Antibody Fv substitutions against a predicted betaproteobacterial kinase

A lone tryptophan sits on one of the helices of this binding site, among hydrophobic, polar and charged side chains. The target is a predicted kinase from Betaproteobacteria, and the binder is an antibody Fv. Every structure and binding outcome described here is computed rather than measured.

Target sequence: MHERHINPDHYLQTSTGRVFTKERQLAAWDRVYEDLEAALRRRSSTPMQLYLVMGVQGSGKTTWIRRNIAALPGAVFLDAALPAARHRARALDIARRCGVEATTVWINTPLEIALARNASRPADERVPEEAMRSVFSLLEAPTVSEGFVRVVEILDNGVSKGL

Starting design: VH: EVQLVESGAEVKKPGSSVKVSCKASGDTSTFYELSWVRQAPGQGLEWMGGIISEYDAANYAQKFQGRVTITADESTSTAYMELSSLRSEDTAVYYCARSPLVNADGVNVPTAMDVWGQGTTVTVSS VL: QSALTQPASVSGSLGQSVTISCTGSSSIDSSELVVSWYQQHPGKAPNLMIYDTKRASGVSNRFSGSKSGNTASLTISGLQAEDEADYYCSSLVSRNKWVFGGGTKLTVL

Backbone model:
Amino acid sequence: MHERHINPDHYLQTSTGRVFTKERQLAAWDRVYEDLEAALRRRSSTPMQLYLVMGVQGSGKTTWIRRNIAALPGAVFLDAALPAARHRARALDIARRCGVEATTVWINTPLEIALARNASRPADERVPEEAMRSVFSLLEAPTVSEGFVRVVEILDNGVSKGL
Amino acid sequence: EVQLVESGAEVKKPGSSVKVSCKASGDTSTFYELSWVRQAPGQGLEWMGGIISEYDAANYAQKFQGRVTITADESTSTAYMELSSLRSEDTAVYYCARSPLVNADGVNVPTAMDVWGQGTTVTVSS
Amino acid sequence: QSALTQPASVSGSLGQSVTISCTGSSSIDSSELVVSWYQQHPGKAPNLMIYDTKRASGVSNRFSGSKSGNTASLTISGLQAEDEADYYCSSLVSRNKWVFGGGTKLTVL
Repeated sequence: MHERHINPDHYLQTSTGRVFTKERQLAAWDRVYEDLEAALRRRSSTPMQLYLVMGVQGSGKTTWIRRNIAALPGAVFLDAALPAARHRARALDIARRCGVEATTVWINTPLEIALARNASRPADERVPEEAMRSVFSLLEAPTVSEGFVRVVEILDNGVSKGL
Repeated sequence: EVQLVESGAEVKKPGSSVKVSCKASGDTSTFYELSWVRQAPGQGLEWMGGIISEYDAANYAQKFQGRVTITADESTSTAYMELSSLRSEDTAVYYCARSPLVNADGVNVPTAMDVWGQGTTVTVSS
Repeated sequence: QSALTQPASVSGSLGQSVTISCTGSSSIDSSELVVSWYQQHPGKAPNLMIYDTKRASGVSNRFSGSKSGNTASLTISGLQAEDEADYYCSSLVSRNKWVFGGGTKLTVL
């Protein structure tokens, strides 16, 4: 994985697939935040930026990052659902403490399209449909008042078949 | 098997508070939401609030905001619900209920309330 | 008013089928509707029957859940006397808060 692309799922892999226990999930997020802070503190000739790329499973977060990472050479990307402000707060605090501006990219794909994409994933990466609906119901639209310098909303109108 | 055991019945005066406990037994290797649901005599089920220890915060129904406090002690597998400023209409059976969480793309979300306590009768009378 | 609306009562004869509806208010997006069904006999705690469209462990296949648009339905086939109970639907609404429908009393004739 690209070192500028941070995703909690990386820390949940085992030799037999992803395993979700309370202990493992807590450890995975601790590692995400450690790696995020280390990435944002890296010295670079390009100004550092944080992109929080949010949206439900199957919305197209990773695809968006792949398409944009080369054009954003100072950017670090956090790739996770991040539906509510409380889920975004710690990453924003880290960026603030590192002196790094944060942008959120809200991948606001229609839920039924995201569900179809999720269903085509390997079984150990697939999220139950009812859980995806519950994550979607948690959604709080991101705002600049949270600490972002910019909010970018991506609507997946007519692009769903590219996945 | 997961079981939820609640504290015993309470008789309280108007204006006082009650604190009901709910002790879980069974596997704690996964996350759960613990909810409190009440039922006044002859009435329906009413969700009061719940707690997911991962977020270290309770979530409350608007009707009870400011009167209810939900806490959990992970070392004893026990949750508590405290309802203050009691009135006669708070006379009800108070259930605790447990909802397993599933991980959805880095977020834990509750499923359904698949285990219920036996209920605690709270009677508010002068 | 609850965000979930159920009929106050339904009835059916032994061996017949009955359907109990649960309709979300306009504040609930139909694409987000995930309804659970609970059975409650007098003096007992509620018992989970259906999560979304899936039966809970140990629940008879006479119970089935379905949904269409903003309405979820619980269907009980082959009605038996012990099915006489109160039935509640429940769902998460915005900000991860649970709501219950008002309940439906099923009478078996």

Numbering runs sequentially along each chain and follows no antibody scheme. At the start, heavy-chain CDR-H3 reaches the target's Trp29, Gln57 and Pro83, while CDR-H1 lies against target Lys22, Gln25 and Leu26. The light chain covers the target from Glu130 to Glu140.

1. The first design makes the heavy-chain substitution Ile52Asp in CDR-H2, where the isoleucine has no consistent contact with the target. The variant is predicted to perform far better than the start and becomes the running best. The aspartate forms a salt bridge with target Arg86, and nearby heavy-chain Tyr55 settles against target Arg86 and His87. A short acidic side chain seems well placed to anchor this loop to the arginine.

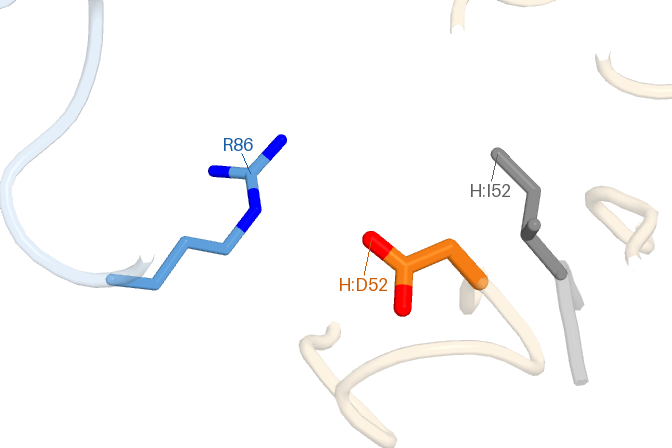
Heavy-chain Ile52Asp beside target Arg86, with the old side chain in gray, the new one in orange and the target in blue. These views use one predicted model apiece and draw its polar contacts as dashes; the text counts only contacts that most of the models share.

2. Light-chain Lys54Asp, in CDR-L2, replaces a lysine that forms a salt bridge with target Glu130. The substitution is predicted to disfavor binding strongly, and the complex cannot be modelled reliably. Reversing the charge probably turns attraction into repulsion, especially as light-chain Asp52 already lies near the same glutamate. The lysine stays.

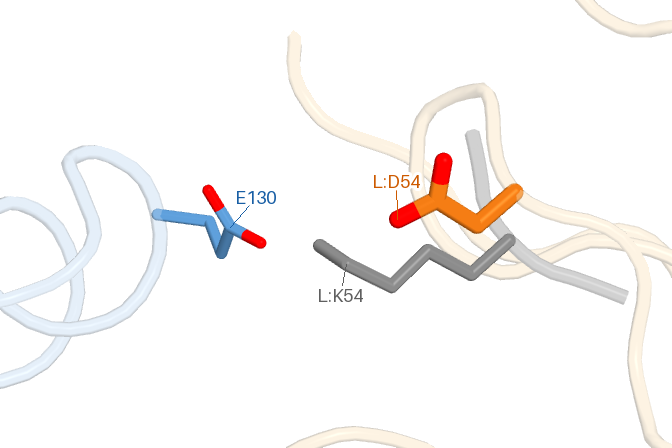
Light-chain Lys54Asp with target Glu130.

3. Heavy-chain Asp105Thr changes a CDR-H3 residue that rests against target Gln57 and Ala81 and hydrogen-bonds to the target backbone at Thr14 and Gln57. Compared with the running best, the computed outcome is a loss, so the aspartate remains. Threonine still touches and hydrogen-bonds to Gln57, but the Ala81 contact goes, as do the bonds to Thr14 from this position and from heavy-chain Gly106. Its branched side chain may alter the course of the loop.

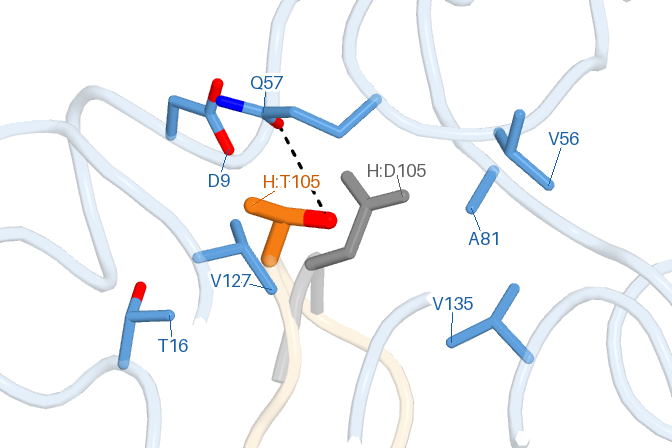
Heavy-chain Asp105Thr among target residues including Val56, Gln57 and Ala81.

4. Light-chain Asn96Asp sits in CDR-L3, where the asparagine leans on target Leu138 and shares a main-chain hydrogen bond with target Ser137. This variant is expected to perform far worse than the running best and is set aside. It gives no trustworthy binding geometry to inspect. Since the two side chains are nearly the same size, I suspect that a negative charge is poorly accommodated beside the leucine.

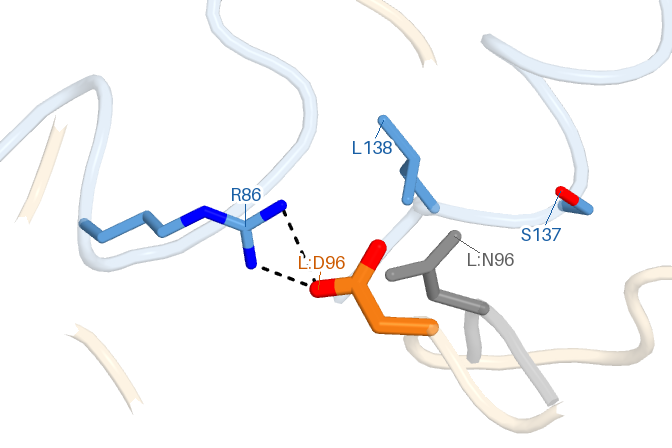
Light-chain Asn96Asp with target Arg86, Ser137 and Leu138.

5. Heavy-chain Phe31Glu, in CDR-H1, replaces a ring lying across target Lys22, Gln25 and Leu26. In the prediction it strongly disfavors binding, and the phenylalanine is kept. The placement of the Fv becomes uncertain. A carboxylate is presumably a poor substitute for a ring that covers a leucine, even with a lysine nearby.

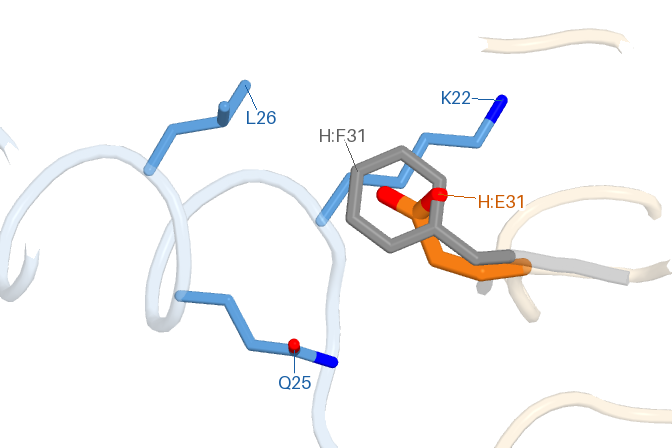
Heavy-chain Phe31Glu, superimposed on the earlier design's pose, with target Lys22, Gln25 and Leu26.

6. Heavy-chain Asn108Leu alters a CDR-H3 residue that hydrogen-bonds to target Gln25. The predicted outcome against the running best is a large loss, and the substitution is dropped. No dependable model of the complex emerges, but leucine's side chain cannot form hydrogen bonds, so depriving the glutamine of a polar partner is a plausible cause.

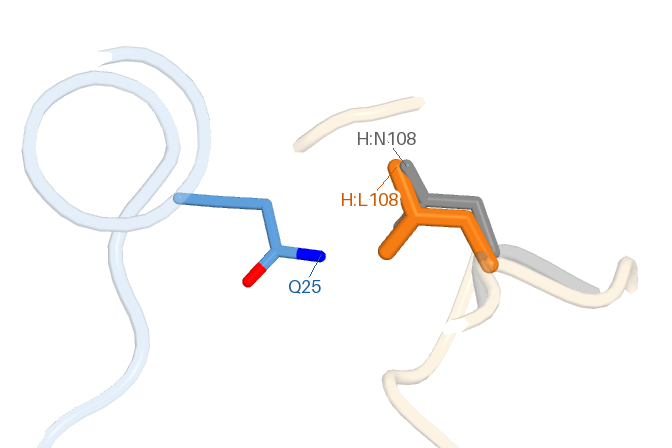
Heavy-chain Asn108Leu with target Gln25.

7. Heavy-chain Tyr55Asp, in CDR-H2, exchanges the ring that lies against target Arg86 and His87 for a carboxylate. As modelled, the variant performs far worse than the running best, so the tyrosine stays. The aspartate makes no lasting target contact, and CDR-H3 contacts rearrange, with heavy-chain Asn103 losing backbone bonds to target Gly17 and Arg18. Despite the nearby arginine, this position apparently needs reach and packing surface more than charge.

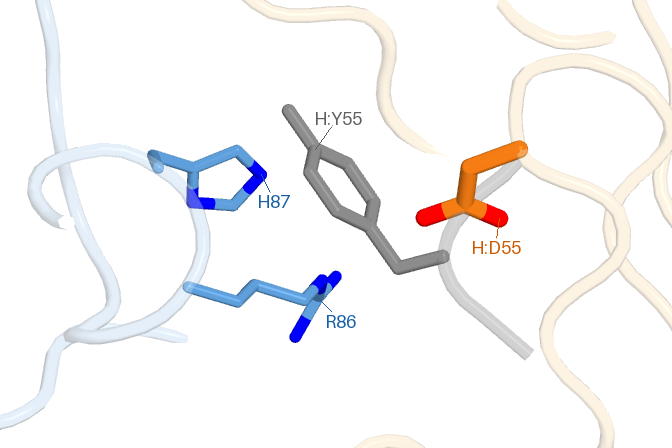
Heavy-chain Tyr55Asp with target Arg86 and His87.

8. Light-chain Asn96Gly removes the CDR-L3 side chain that touches target Leu138, at a residue whose backbone bonds to target Ser137. The substitution is predicted to favor binding and joins heavy-chain Asp52 in the running best. The backbone bond survives, and light-chain Leu92 now nestles against target Ser134 and Ser137, adding a backbone hydrogen bond to the latter. Glycine's small size and flexibility may let the loop fit the helix more closely.

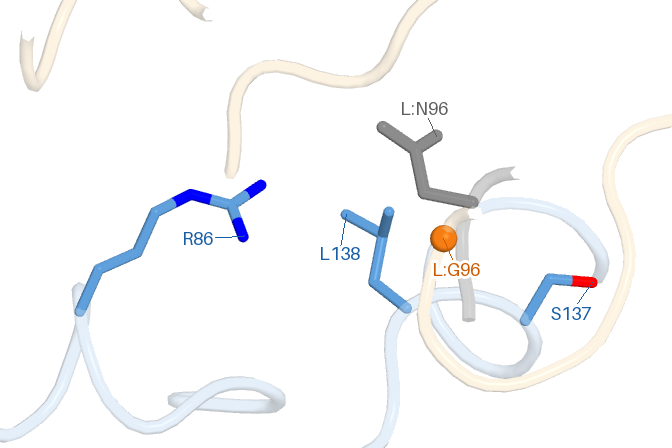
Light-chain Asn96Gly with target Arg86, Ser137 and Leu138.

9. Heavy-chain Asn108Leu returns, now in a design carrying light-chain Gly96, and again replaces the asparagine bonded to target Gln25. Relative to the running best, the computed outcome is a loss, and the asparagine is retained. This time the leucine can be placed, against target Phe20. The Gln25 bond is gone, along with hydrogen bonds elsewhere to target Lys22 and Glu112, and the new contacts seem not to compensate.

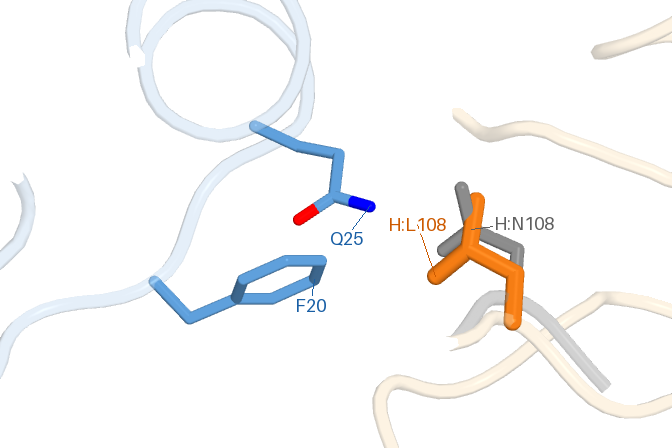
Heavy-chain Asn108Leu with target Phe20 and Gln25.

10. This design pairs heavy-chain Val107Gln in CDR-H3 with light-chain Ser31Lys in CDR-L1. The valine sits against target Pro83 and His87, and the serine hydrogen-bonds to target Glu112. The variant is predicted to perform far worse than the running best, and neither substitution is kept. Glutamine holds the valine's contacts and adds target Ala81, while lysine touches Glu112 with no hydrogen bond or salt bridge. The cost could come from an amide in a partly nonpolar spot, from the lost serine bond, or from both.

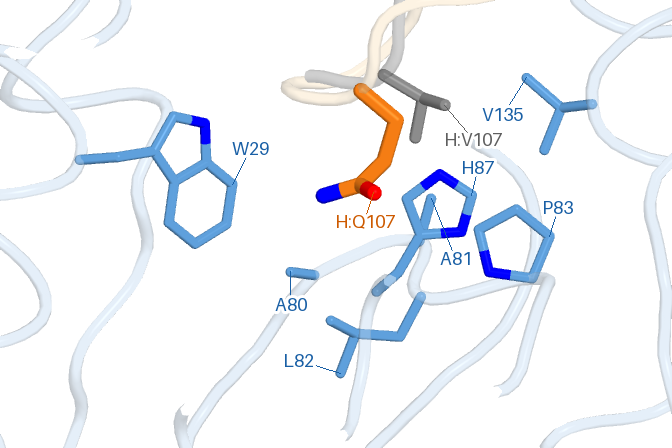
Heavy-chain Val107Gln among target residues including Trp29, Ala81, Pro83 and His87.

11. Heavy-chain Thr30Glu in CDR-H1 comes with heavy-chain Asn103Pro in CDR-H3. The threonine only grazes target Lys22, as the asparagine does target Gln25. Together the substitutions are expected to favor binding, and both enter the running best. Glutamate forms a salt bridge with Lys22, proline brushes target Thr21, Lys22 and Gln25, and heavy-chain Gly106 gains a backbone bond to target Trp29, though heavy-chain Ser29 and Phe31 give up contacts. Charge pairing and a stiffer loop may each help, but their effects cannot be separated.

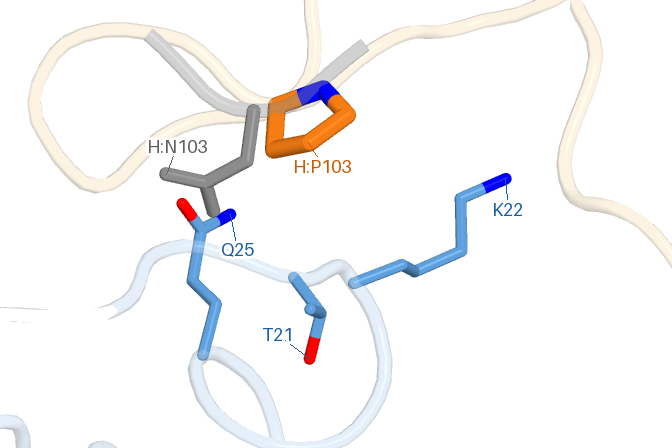
Heavy-chain Asn103Pro with target Thr21, Lys22 and Gln25.

12. Heavy-chain Asp52Trp replaces the salt-bridge partner of target Arg86, while light-chain Ser94Thr changes a CDR-L3 residue in glancing contact with target Ser137. Set against the running best, the predicted outcome is a large loss, and both are dropped. Tryptophan lies against target Arg86 and Leu138, and threonine remains as peripheral as serine. The missing salt bridge is the natural suspect, although this design does not isolate it.

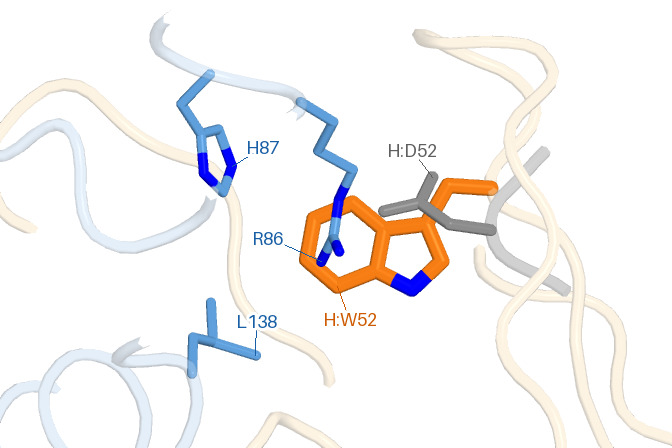
Heavy-chain Asp52Trp with target Arg86, His87 and Leu138.

13. Light-chain Ser94Asp and Gly96Ile both fall in CDR-L3, where the serine skims target Ser137 and the glycine bonds to its backbone. The variant is computed to perform far worse than the running best and is not carried forward. Its orientation on the target is too uncertain to read contacts from. A branched side chain could distort the loop, the added charge could be unwelcome, or both.

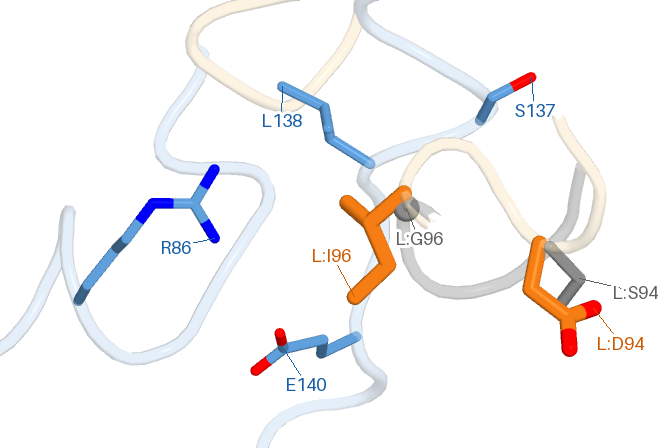
Light-chain Ser94Asp and Gly96Ile, superimposed on the earlier design's pose, with target Arg86, Ser137, Leu138 and Glu140.

14. Heavy-chain Asn108Ala shortens the CDR-H3 side chain that hydrogen-bonds to target Gln25. The substitution is predicted to disfavor binding, so the asparagine stays. Alanine scarcely reaches target Gln25 and Leu138, and heavy-chain Glu30 loses its salt bridge with target Lys22. Although heavy-chain Glu54 picks up a bond to Gln25, the alanine and leucine results together suggest that the asparagine's own bond matters.

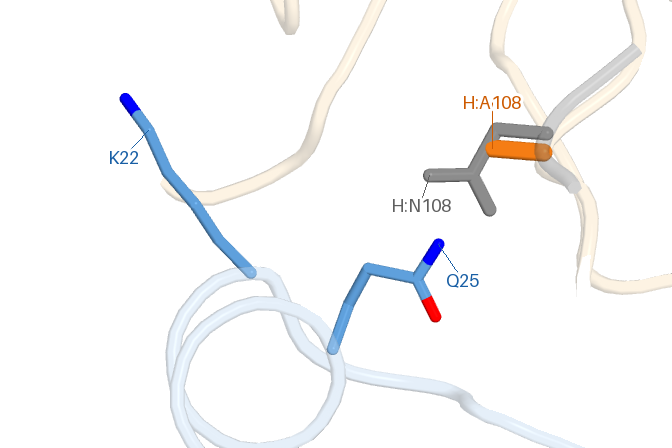
Heavy-chain Asn108Ala with target Lys22 and Gln25.

15. Heavy-chain Asp52Glu adds a methylene to the CDR-H2 side chain paired with target Arg86. With the running best as the comparison, the modelled outcome is a loss, and the aspartate is kept. Glutamate still forms the salt bridge, so the contacts do not explain the difference. The longer side chain may simply be harder to hold in place.

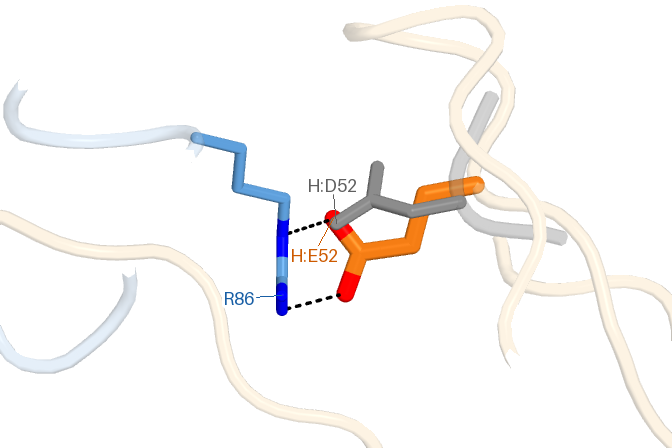
Heavy-chain Asp52Glu with target Arg86.

The best overall is design 11, which is predicted to bind far better than the start. It carries heavy-chain Thr30Glu, Ile52Asp and Asn103Pro, together with light-chain Asn96Gly.

Final design: VH: EVQLVESGAEVKKPGSSVKVSCKASGDTSEFYELSWVRQAPGQGLEWMGGIDSEYDAANYAQKFQGRVTITADESTSTAYMELSSLRSEDTAVYYCARSPLVPADGVNVPTAMDVWGQGTTVTVSS VL: QSALTQPASVSGSLGQSVTISCTGSSSIDSSELVVSWYQQHPGKAPNLMIYDTKRASGVSNRFSGSKSGNTASLTISGLQAEDEADYYCSSLVSRGKWVFGGGTKLTVL

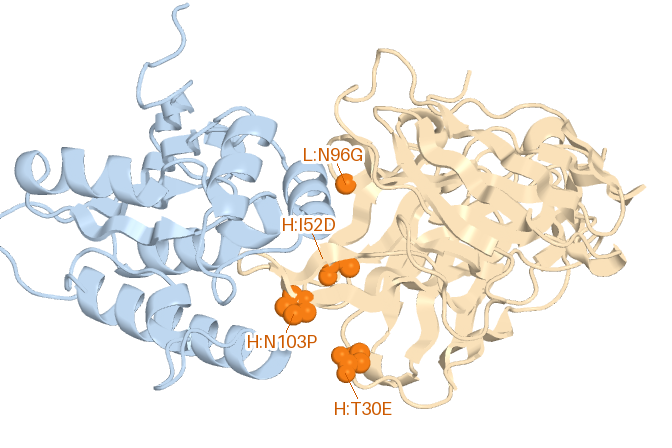
The final complex, with the target in pale blue, the binder in pale orange and side chains that differ from the start as orange spheres.

On the heavy chain, the predictions favor a short acid at position 52 facing target Arg86, with an aromatic ring at 55 over that arginine and target His87. They favor another ring at 31 against target Leu26, aspartate at 105 beside target Gln57, and asparagine at 108 bonded to target Gln25. Heavy-chain Val107 and Val109 between them cover target Pro83, Val135 and Leu138, while heavy-chain Glu30 and Pro103 are supported only as a pair. On the light chain, the predictions favor a positive charge at 54 opposite target Glu130, and glycine at 96, where the backbone meets target Ser137.

The same predictions argue against acids in place of heavy-chain Phe31 and Tyr55 or at light-chain 54 and 96, against nonpolar side chains at heavy-chain 108, and against lengthening the acid at heavy-chain 52. An opposite charge nearby does not by itself justify a charged side chain, which appears to help only when it reaches its partner comfortably and does not replace a well-packed ring.